Engineer: What surface does the binder cover?

Analyst: A helix and the neighbouring loops of a heavy-metal-associated domain-containing protein from an Acidobacteriota bacterium. The binder is an antibody Fv, with its light chain mostly along the helix and its heavy chain over the loops. Every structure and outcome here is computed, and none is measured.

Engineer: The target sequence is MNRKPAVITAALLIAVSPAVGEQGKKADPAAPAAATLQLTQCALKVGGMTCSACEENVQKGLLKVDGVKSAKADAKTGEVVVKYDSKKTTPEKIVAAFNQSSTGYRAEVPKPKGQ

The starting Fv is VH: EVQLLQSGAELVRPGALVKLSCKASGFTSSINGIHWVKQRPEQGLEWFGWINIGTDDTIYDPKFQGKASITADTSSNTAYLQLSSLTSEDTAVYYCAGQDDKRLTMDYWGQGTSVTVSS VL: DVLMTQTPLSLPVSLGDQASISCRSSQSLLSPSGNNYLEWYLQKPGQSPKLLIYKASNRHSGVPDRFSGSGSGTDFTLKISRVEAEDLGVYYCFQKFGPFLTFGGGTKLEIK

How do I read the positions?

Analyst: Numbering is sequential along each chain, without an antibody numbering scheme. Binder residues are marked heavy or light, and all others belong to the target. Each candidate is compared with the reference, the best design so far.

Engineer: What does light P99F do?

Analyst: It comes out behind in the prediction. Light Pro99, in CDR-L3, rests against Tyr105. Phenylalanine keeps that contact and adds Gly104, but across the interface heavy Asp101 stops packing on Lys76. The larger ring may shift the fit, or the loop may miss proline's rigidity.

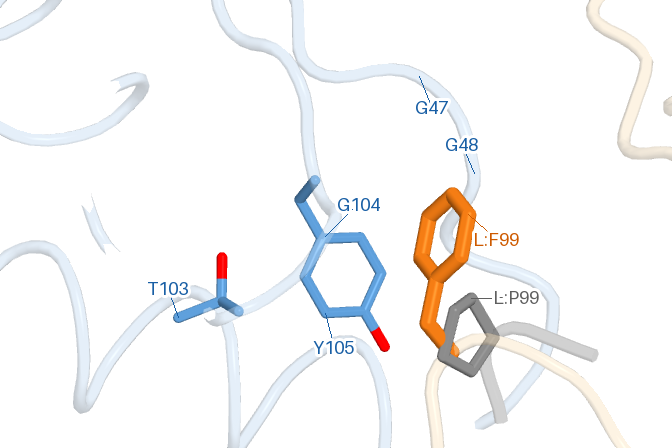
Light P99F near the target's Gly104 and Tyr105, with the old side chain gray, the new one orange and target residues blue. These views use one predicted model apiece and draw its polar contacts as dashes; the description keeps to bonds found in a majority of the models.

Engineer: And light P32T, in CDR-L1?

Analyst: Predicted affinity is about unchanged, so the reference stays. The proline lies against Glu56 and Lys60 on the helix, while threonine only grazes them. That packing seems to contribute little.

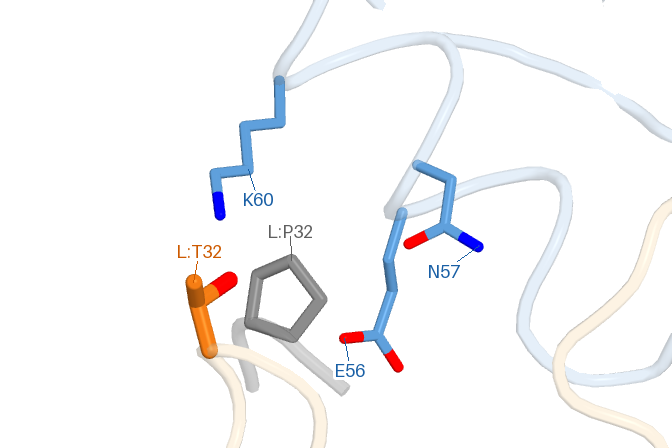
Light P32T beside the target's Glu56, Asn57 and Lys60.

Engineer: What about light Y37W?

Analyst: It is expected to reduce affinity sharply. Light Tyr37 packs against Ser52, Ala53 and Glu56 and hydrogen-bonds to Glu56. With tryptophan, the complex has no reliable pose. A wider ring without the hydroxyl probably cannot reproduce that combination of shape and polarity.

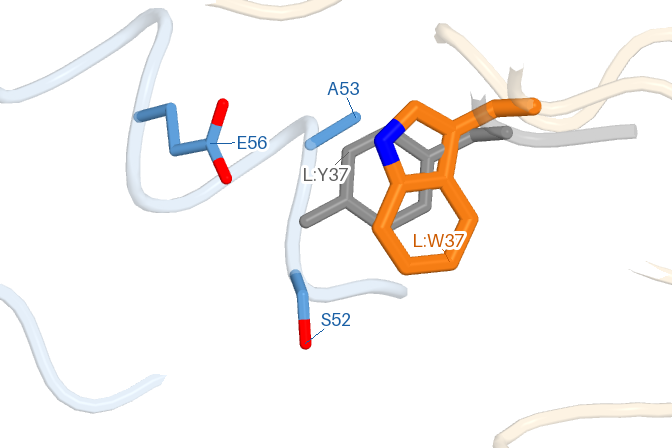
Light Y37W with the target's Ser52, Ala53 and Glu56.

Engineer: How does light K96W fare?

Analyst: This candidate falls far behind in the prediction. Light Lys96, in CDR-L3, touches Cys51, and the tryptophan variant cannot be placed with confidence. I infer that there is too little room for a rigid double ring.

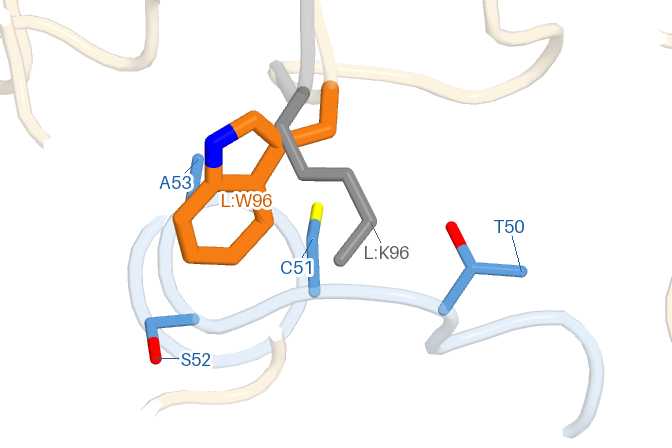
Light K96W laid onto the reference's pose, near the target's Thr50, Cys51, Ser52 and Ala53.

Engineer: On the heavy chain, what happens with D101N?

Analyst: The prediction puts it level with the reference, and it is not kept. Heavy Asp101, in CDR-H3, packs on Lys76 and forms a salt bridge with it, whereas neutral asparagine hardly reaches the lysine. The charge pair appears dispensable, perhaps because water competes for both partners.

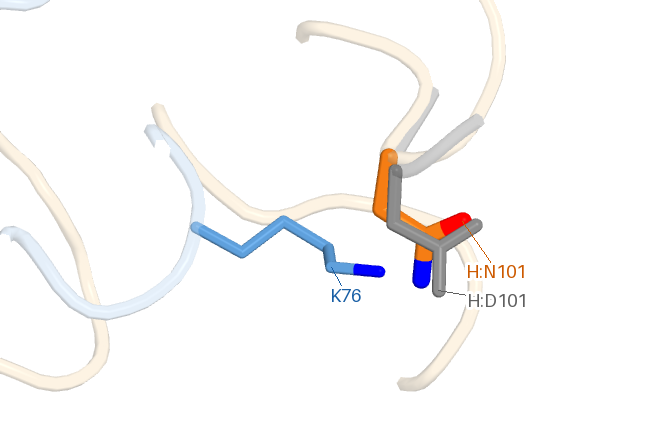
Heavy D101N next to the target's Lys76.

Engineer: Suppose heavy D57T, heavy L104Q and light F97M go in together.

Analyst: Together they are expected to reduce affinity. Heavy Asp57, in CDR-H2, packs on Gly47 and hydrogen-bonds to the Gly48 backbone, while threonine holds no lasting contact. Heavy Leu104, in CDR-H3, rests on Ser52, but glutamine merely brushes Thr50, Cys51 and Ser52. Light Phe97 packs on Ala53 and Asn57, and methionine trades that for a backbone hydrogen bond to Asn57. All three positions lose packing, so I cannot single one out.

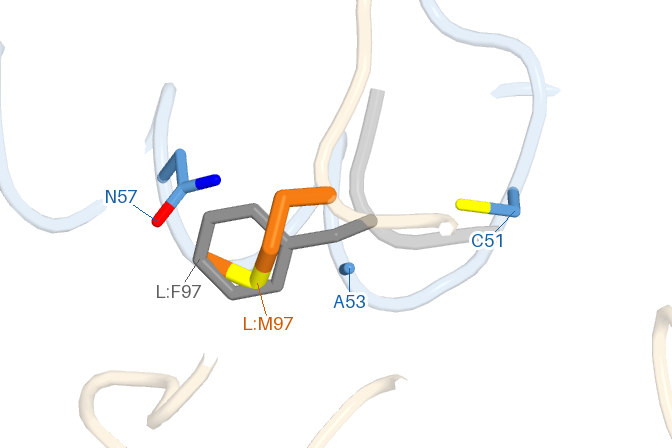
Light F97M with the target's Cys51, Ala53 and Asn57.

Engineer: And heavy L104Y alone?

Analyst: It comes out ahead in the prediction and becomes the reference. Where leucine packs only on Ser52, tyrosine also reaches Cys51, Glu55, Ala75 and Lys76, and hydrogen-bonds to Glu55. Its ring seems to fill the space between the helix and the Lys76 loop, with a polar tip suited to the carboxylate. Heavy Asp101 loses its packing on Lys76, apparently an affordable cost.

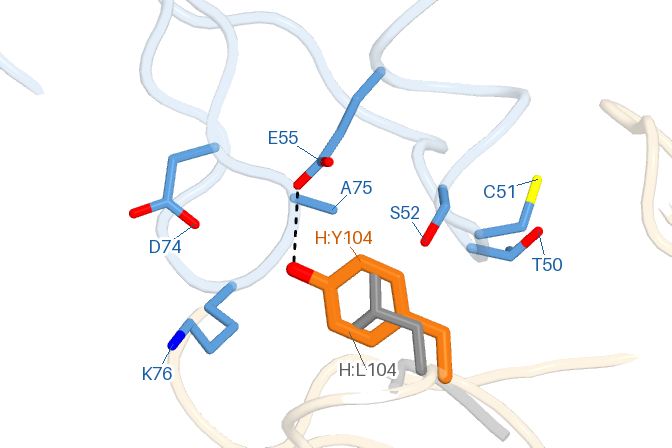
Heavy L104Y among the target's Cys51, Ser52, Glu55, Ala75 and Lys76.

Engineer: What does heavy D57S do?

Analyst: Expect reduced affinity, according to the prediction. Serine only skims Gly47 and Gly48, giving up the aspartate's packing and its hydrogen bond to the target backbone. As with threonine earlier, a short hydroxyl side chain seems a poor substitute for the carboxylate's reach.

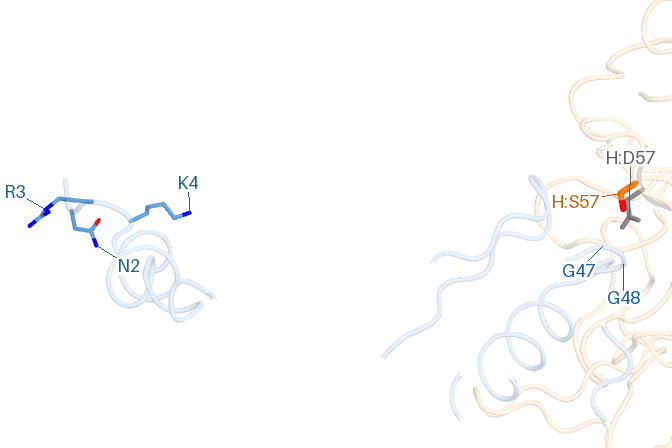
Heavy D57S near the target's Gly47 and Gly48.

Engineer: How about heavy N32E, N52I and Y104M in one candidate?

Analyst: The prediction leaves it far behind. In the reference, heavy Asn32 packs on Lys76, heavy Asn52 hydrogen-bonds to the backbone of Ala75 and Lys76, and heavy Tyr104 links that loop to the helix. No trustworthy pose emerges for the variant. Isoleucine and methionine cannot supply the same hydrogen bonds, but all three mutations disturb the hold on one loop and their effects cannot be separated.

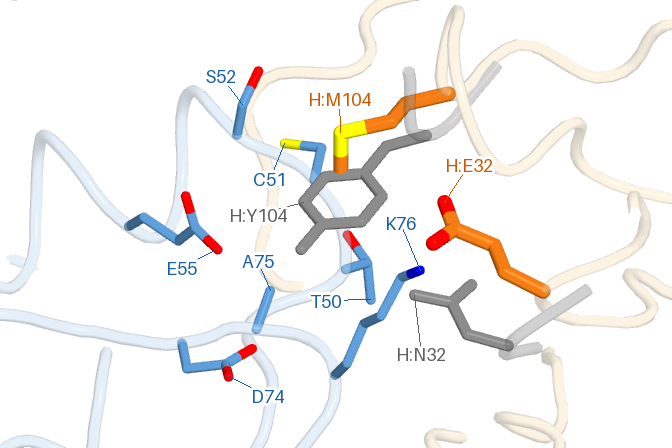
Heavy Y104M and N32E near the target's Ser52, Glu55, Ala75 and Lys76.

Engineer: And light S33P?

Analyst: A large drop in affinity is expected. Light Ser33 hydrogen-bonds to Glu56 through both its side chain and its backbone, and with proline the binding pose becomes uncertain. Proline has neither a hydroxyl nor a backbone NH to offer the glutamate, and it may also bend CDR-L1.

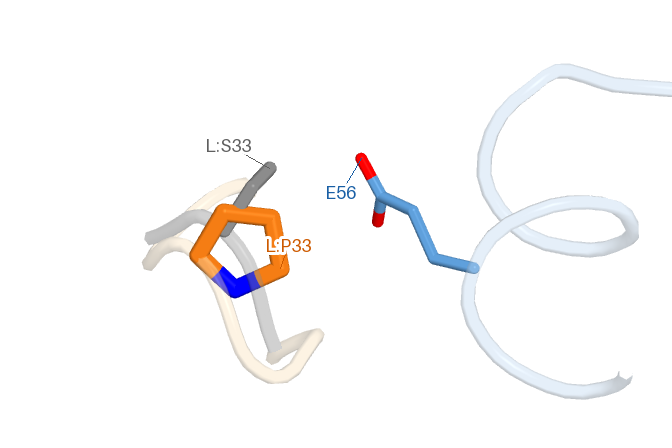
Light S33P beside the target's Glu56.

Engineer: What comes of heavy N32F, heavy G54N and light S31L?

Analyst: They come out far ahead in the prediction, and all three enter the reference. Heavy Phe32, in CDR-H1, extends the asparagine's packing on Lys76 to Ala75. Heavy Gly54 has no stable contact, whereas asparagine there hydrogen-bonds to the Lys76 backbone. Light Leu31 gives up serine's hydrogen bond to Glu56 and lies along Ala53, Glu56 and Asn57.

Elsewhere, heavy Trp50 packs on Met49, heavy Tyr104 gains a hydrogen bond to Lys76, and the light Pro99 backbone bonds to Thr50. Light Pro32 loses its packing on Glu56, as does light Phe97 on Ala53. Broader nonpolar cover and the added hydrogen bonds plausibly explain the gain, though no single mutation can take the credit.

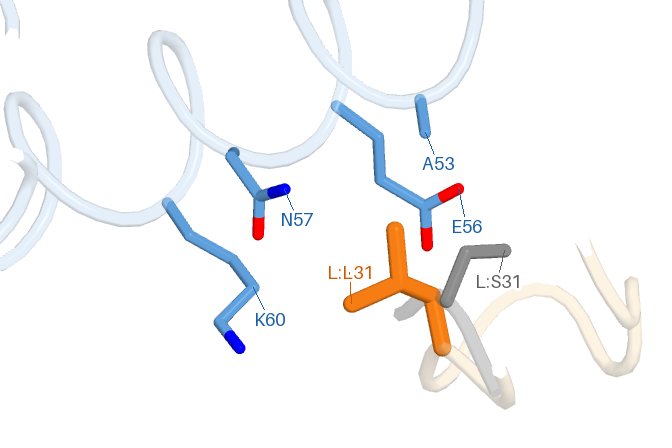
Light S31L with the target's Ala53, Glu56, Asn57 and Lys60.

Engineer: From there, what about heavy F32H, heavy T55Q and light S33F?

Analyst: That set ends up behind in the prediction. Histidine keeps phenylalanine's contact with Lys76 but loses Ala75. Glutamine packs on Thr77 as threonine does and adds a hydrogen bond to Lys45. Light Phe33 only packs against Glu56, where serine hydrogen-bonds to it.

Heavy Asp101 and light Pro99 gain some packing, but heavy Asn54 and Tyr104 lose their bonds to Lys76, and light Pro32 leaves Lys60. The lost hydrogen bonds may outweigh the additions, although the cause is not isolated.

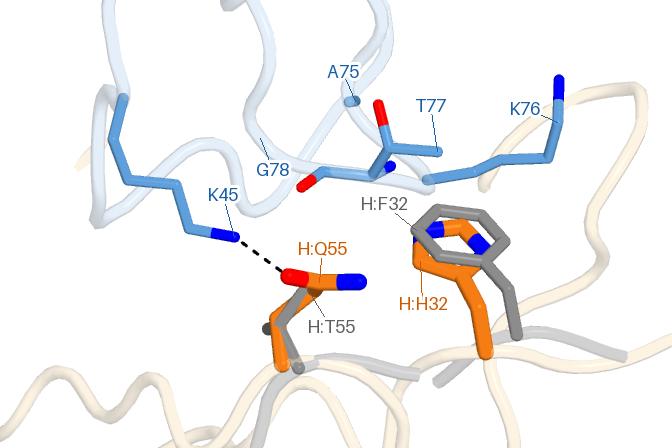
Heavy T55Q and F32H near the target's Lys45, Ala75, Lys76 and Thr77.

Engineer: What does light L101N do?

Analyst: It is expected to reduce affinity. Leucine and asparagine alike hardly touch Thr50, so the direct contacts do not explain this. Light Tyr37 gains packing on Glu56, while light Ser33 loses its backbone bond to Glu56 and light Pro32 its contact with Lys60. The leucine may help support the binder's own loops.

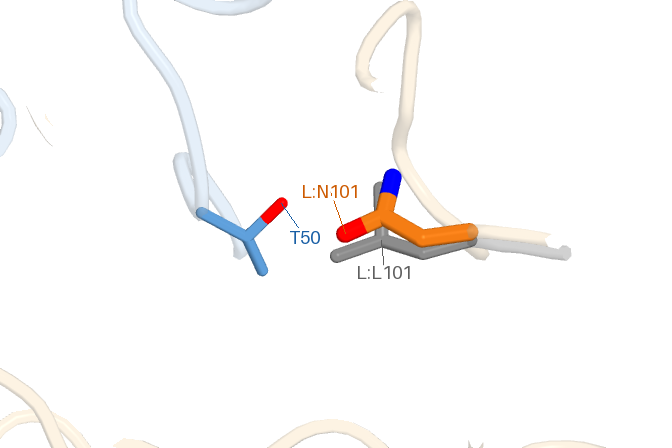
Light L101N near the target's Thr50.

Engineer: And light G98F?

Analyst: It is neither ahead nor behind in the prediction, so glycine stays. Glycine sits just within reach of Thr50, Cys51, Cys54 and Tyr105, and phenylalanine only brushes Thr50 and Cys51. Heavy Asp57 gains a salt bridge with Arg106, and the backbones of heavy Arg103 and light Lys96 bond to Ser52. Against that, heavy Tyr104 loses Cys51, light Pro32 loses Lys60, and light Ser33 loses its backbone bond to Glu56. The changes seem to cancel.

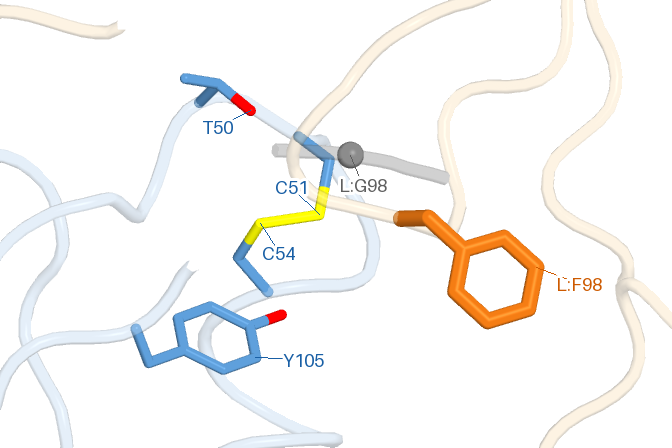
Light G98F with the target's Thr50, Cys51, Cys54 and Tyr105.

Engineer: What about light K96A?

Analyst: This mutation is expected to enhance affinity, and it is carried forward. Lysine's packing on Cys51 gives way to a hydrogen bond between the backbones of light Ala96 and Ala53. Heavy Asp57 pairs with Arg106, and light Pro99 and Phe100 settle on Gly104, while heavy Tyr104 loses its bond to Lys76 and light Pro32 its contact with Lys60. A small side chain probably lets CDR-L3 sit closer, which also fits the poor result with tryptophan.

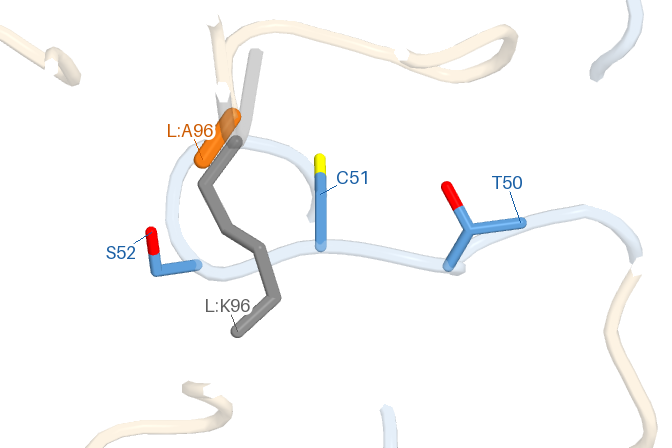
Light K96A near the target's Thr50, Cys51 and Ser52.

Engineer: Which design is best overall?

Analyst: The one with heavy N32F, G54N and L104Y plus light S31L and K96A. It comes out far ahead of the start in the prediction, with a confidently modelled interface.

Its sequence is VH: EVQLLQSGAELVRPGALVKLSCKASGFTSSIFGIHWVKQRPEQGLEWFGWININTDDTIYDPKFQGKASITADTSSNTAYLQLSSLTSEDTAVYYCAGQDDKRYTMDYWGQGTSVTVSS VL: DVLMTQTPLSLPVSLGDQASISCRSSQSLLLPSGNNYLEWYLQKPGQSPKLLIYKASNRHSGVPDRFSGSGSGTDFTLKISRVEAEDLGVYYCFQAFGPFLTFGGGTKLEIK

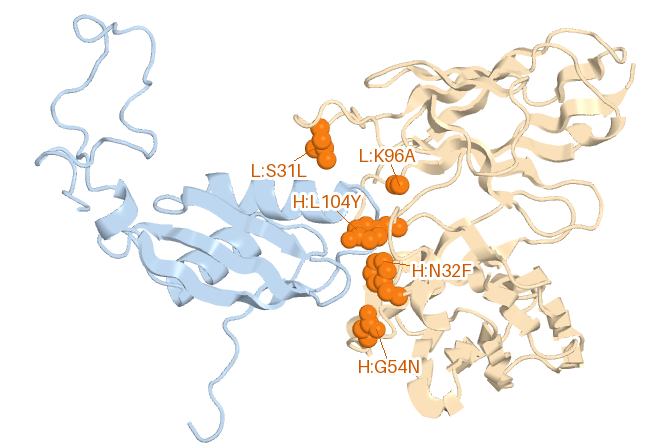
The final complex, with the target pale blue, the binder pale orange and the side chains that differ from the start as orange spheres.

Engineer: So what does this target want from a binder?

Analyst: The predictions favor tyrosine at heavy 104, spanning the helix and the Lys76 loop, and aspartate at heavy 57, facing Gly48 and Arg106. Heavy Trp50 and Ile59 cover the stretch from Gly48 to Thr50, and heavy Asn52 bonds to the Lys76 loop's backbone, though none is tested alone. Heavy Phe32, heavy Asn54 and light Leu31 are favored as a group, adding nonpolar packing and a bond to that same backbone.

On the light chain, the predictions favor hydrogen-bond donors for Glu56, namely Ser33 and Tyr37, along with a small residue at 96, proline at 99 and leucine at 101. Light 32, light 98 and heavy 101 tolerate the mutations tried. What they disfavor is tryptophan at light 37 or 96, proline at light 33, and a short hydroxyl side chain in place of heavy Asp57.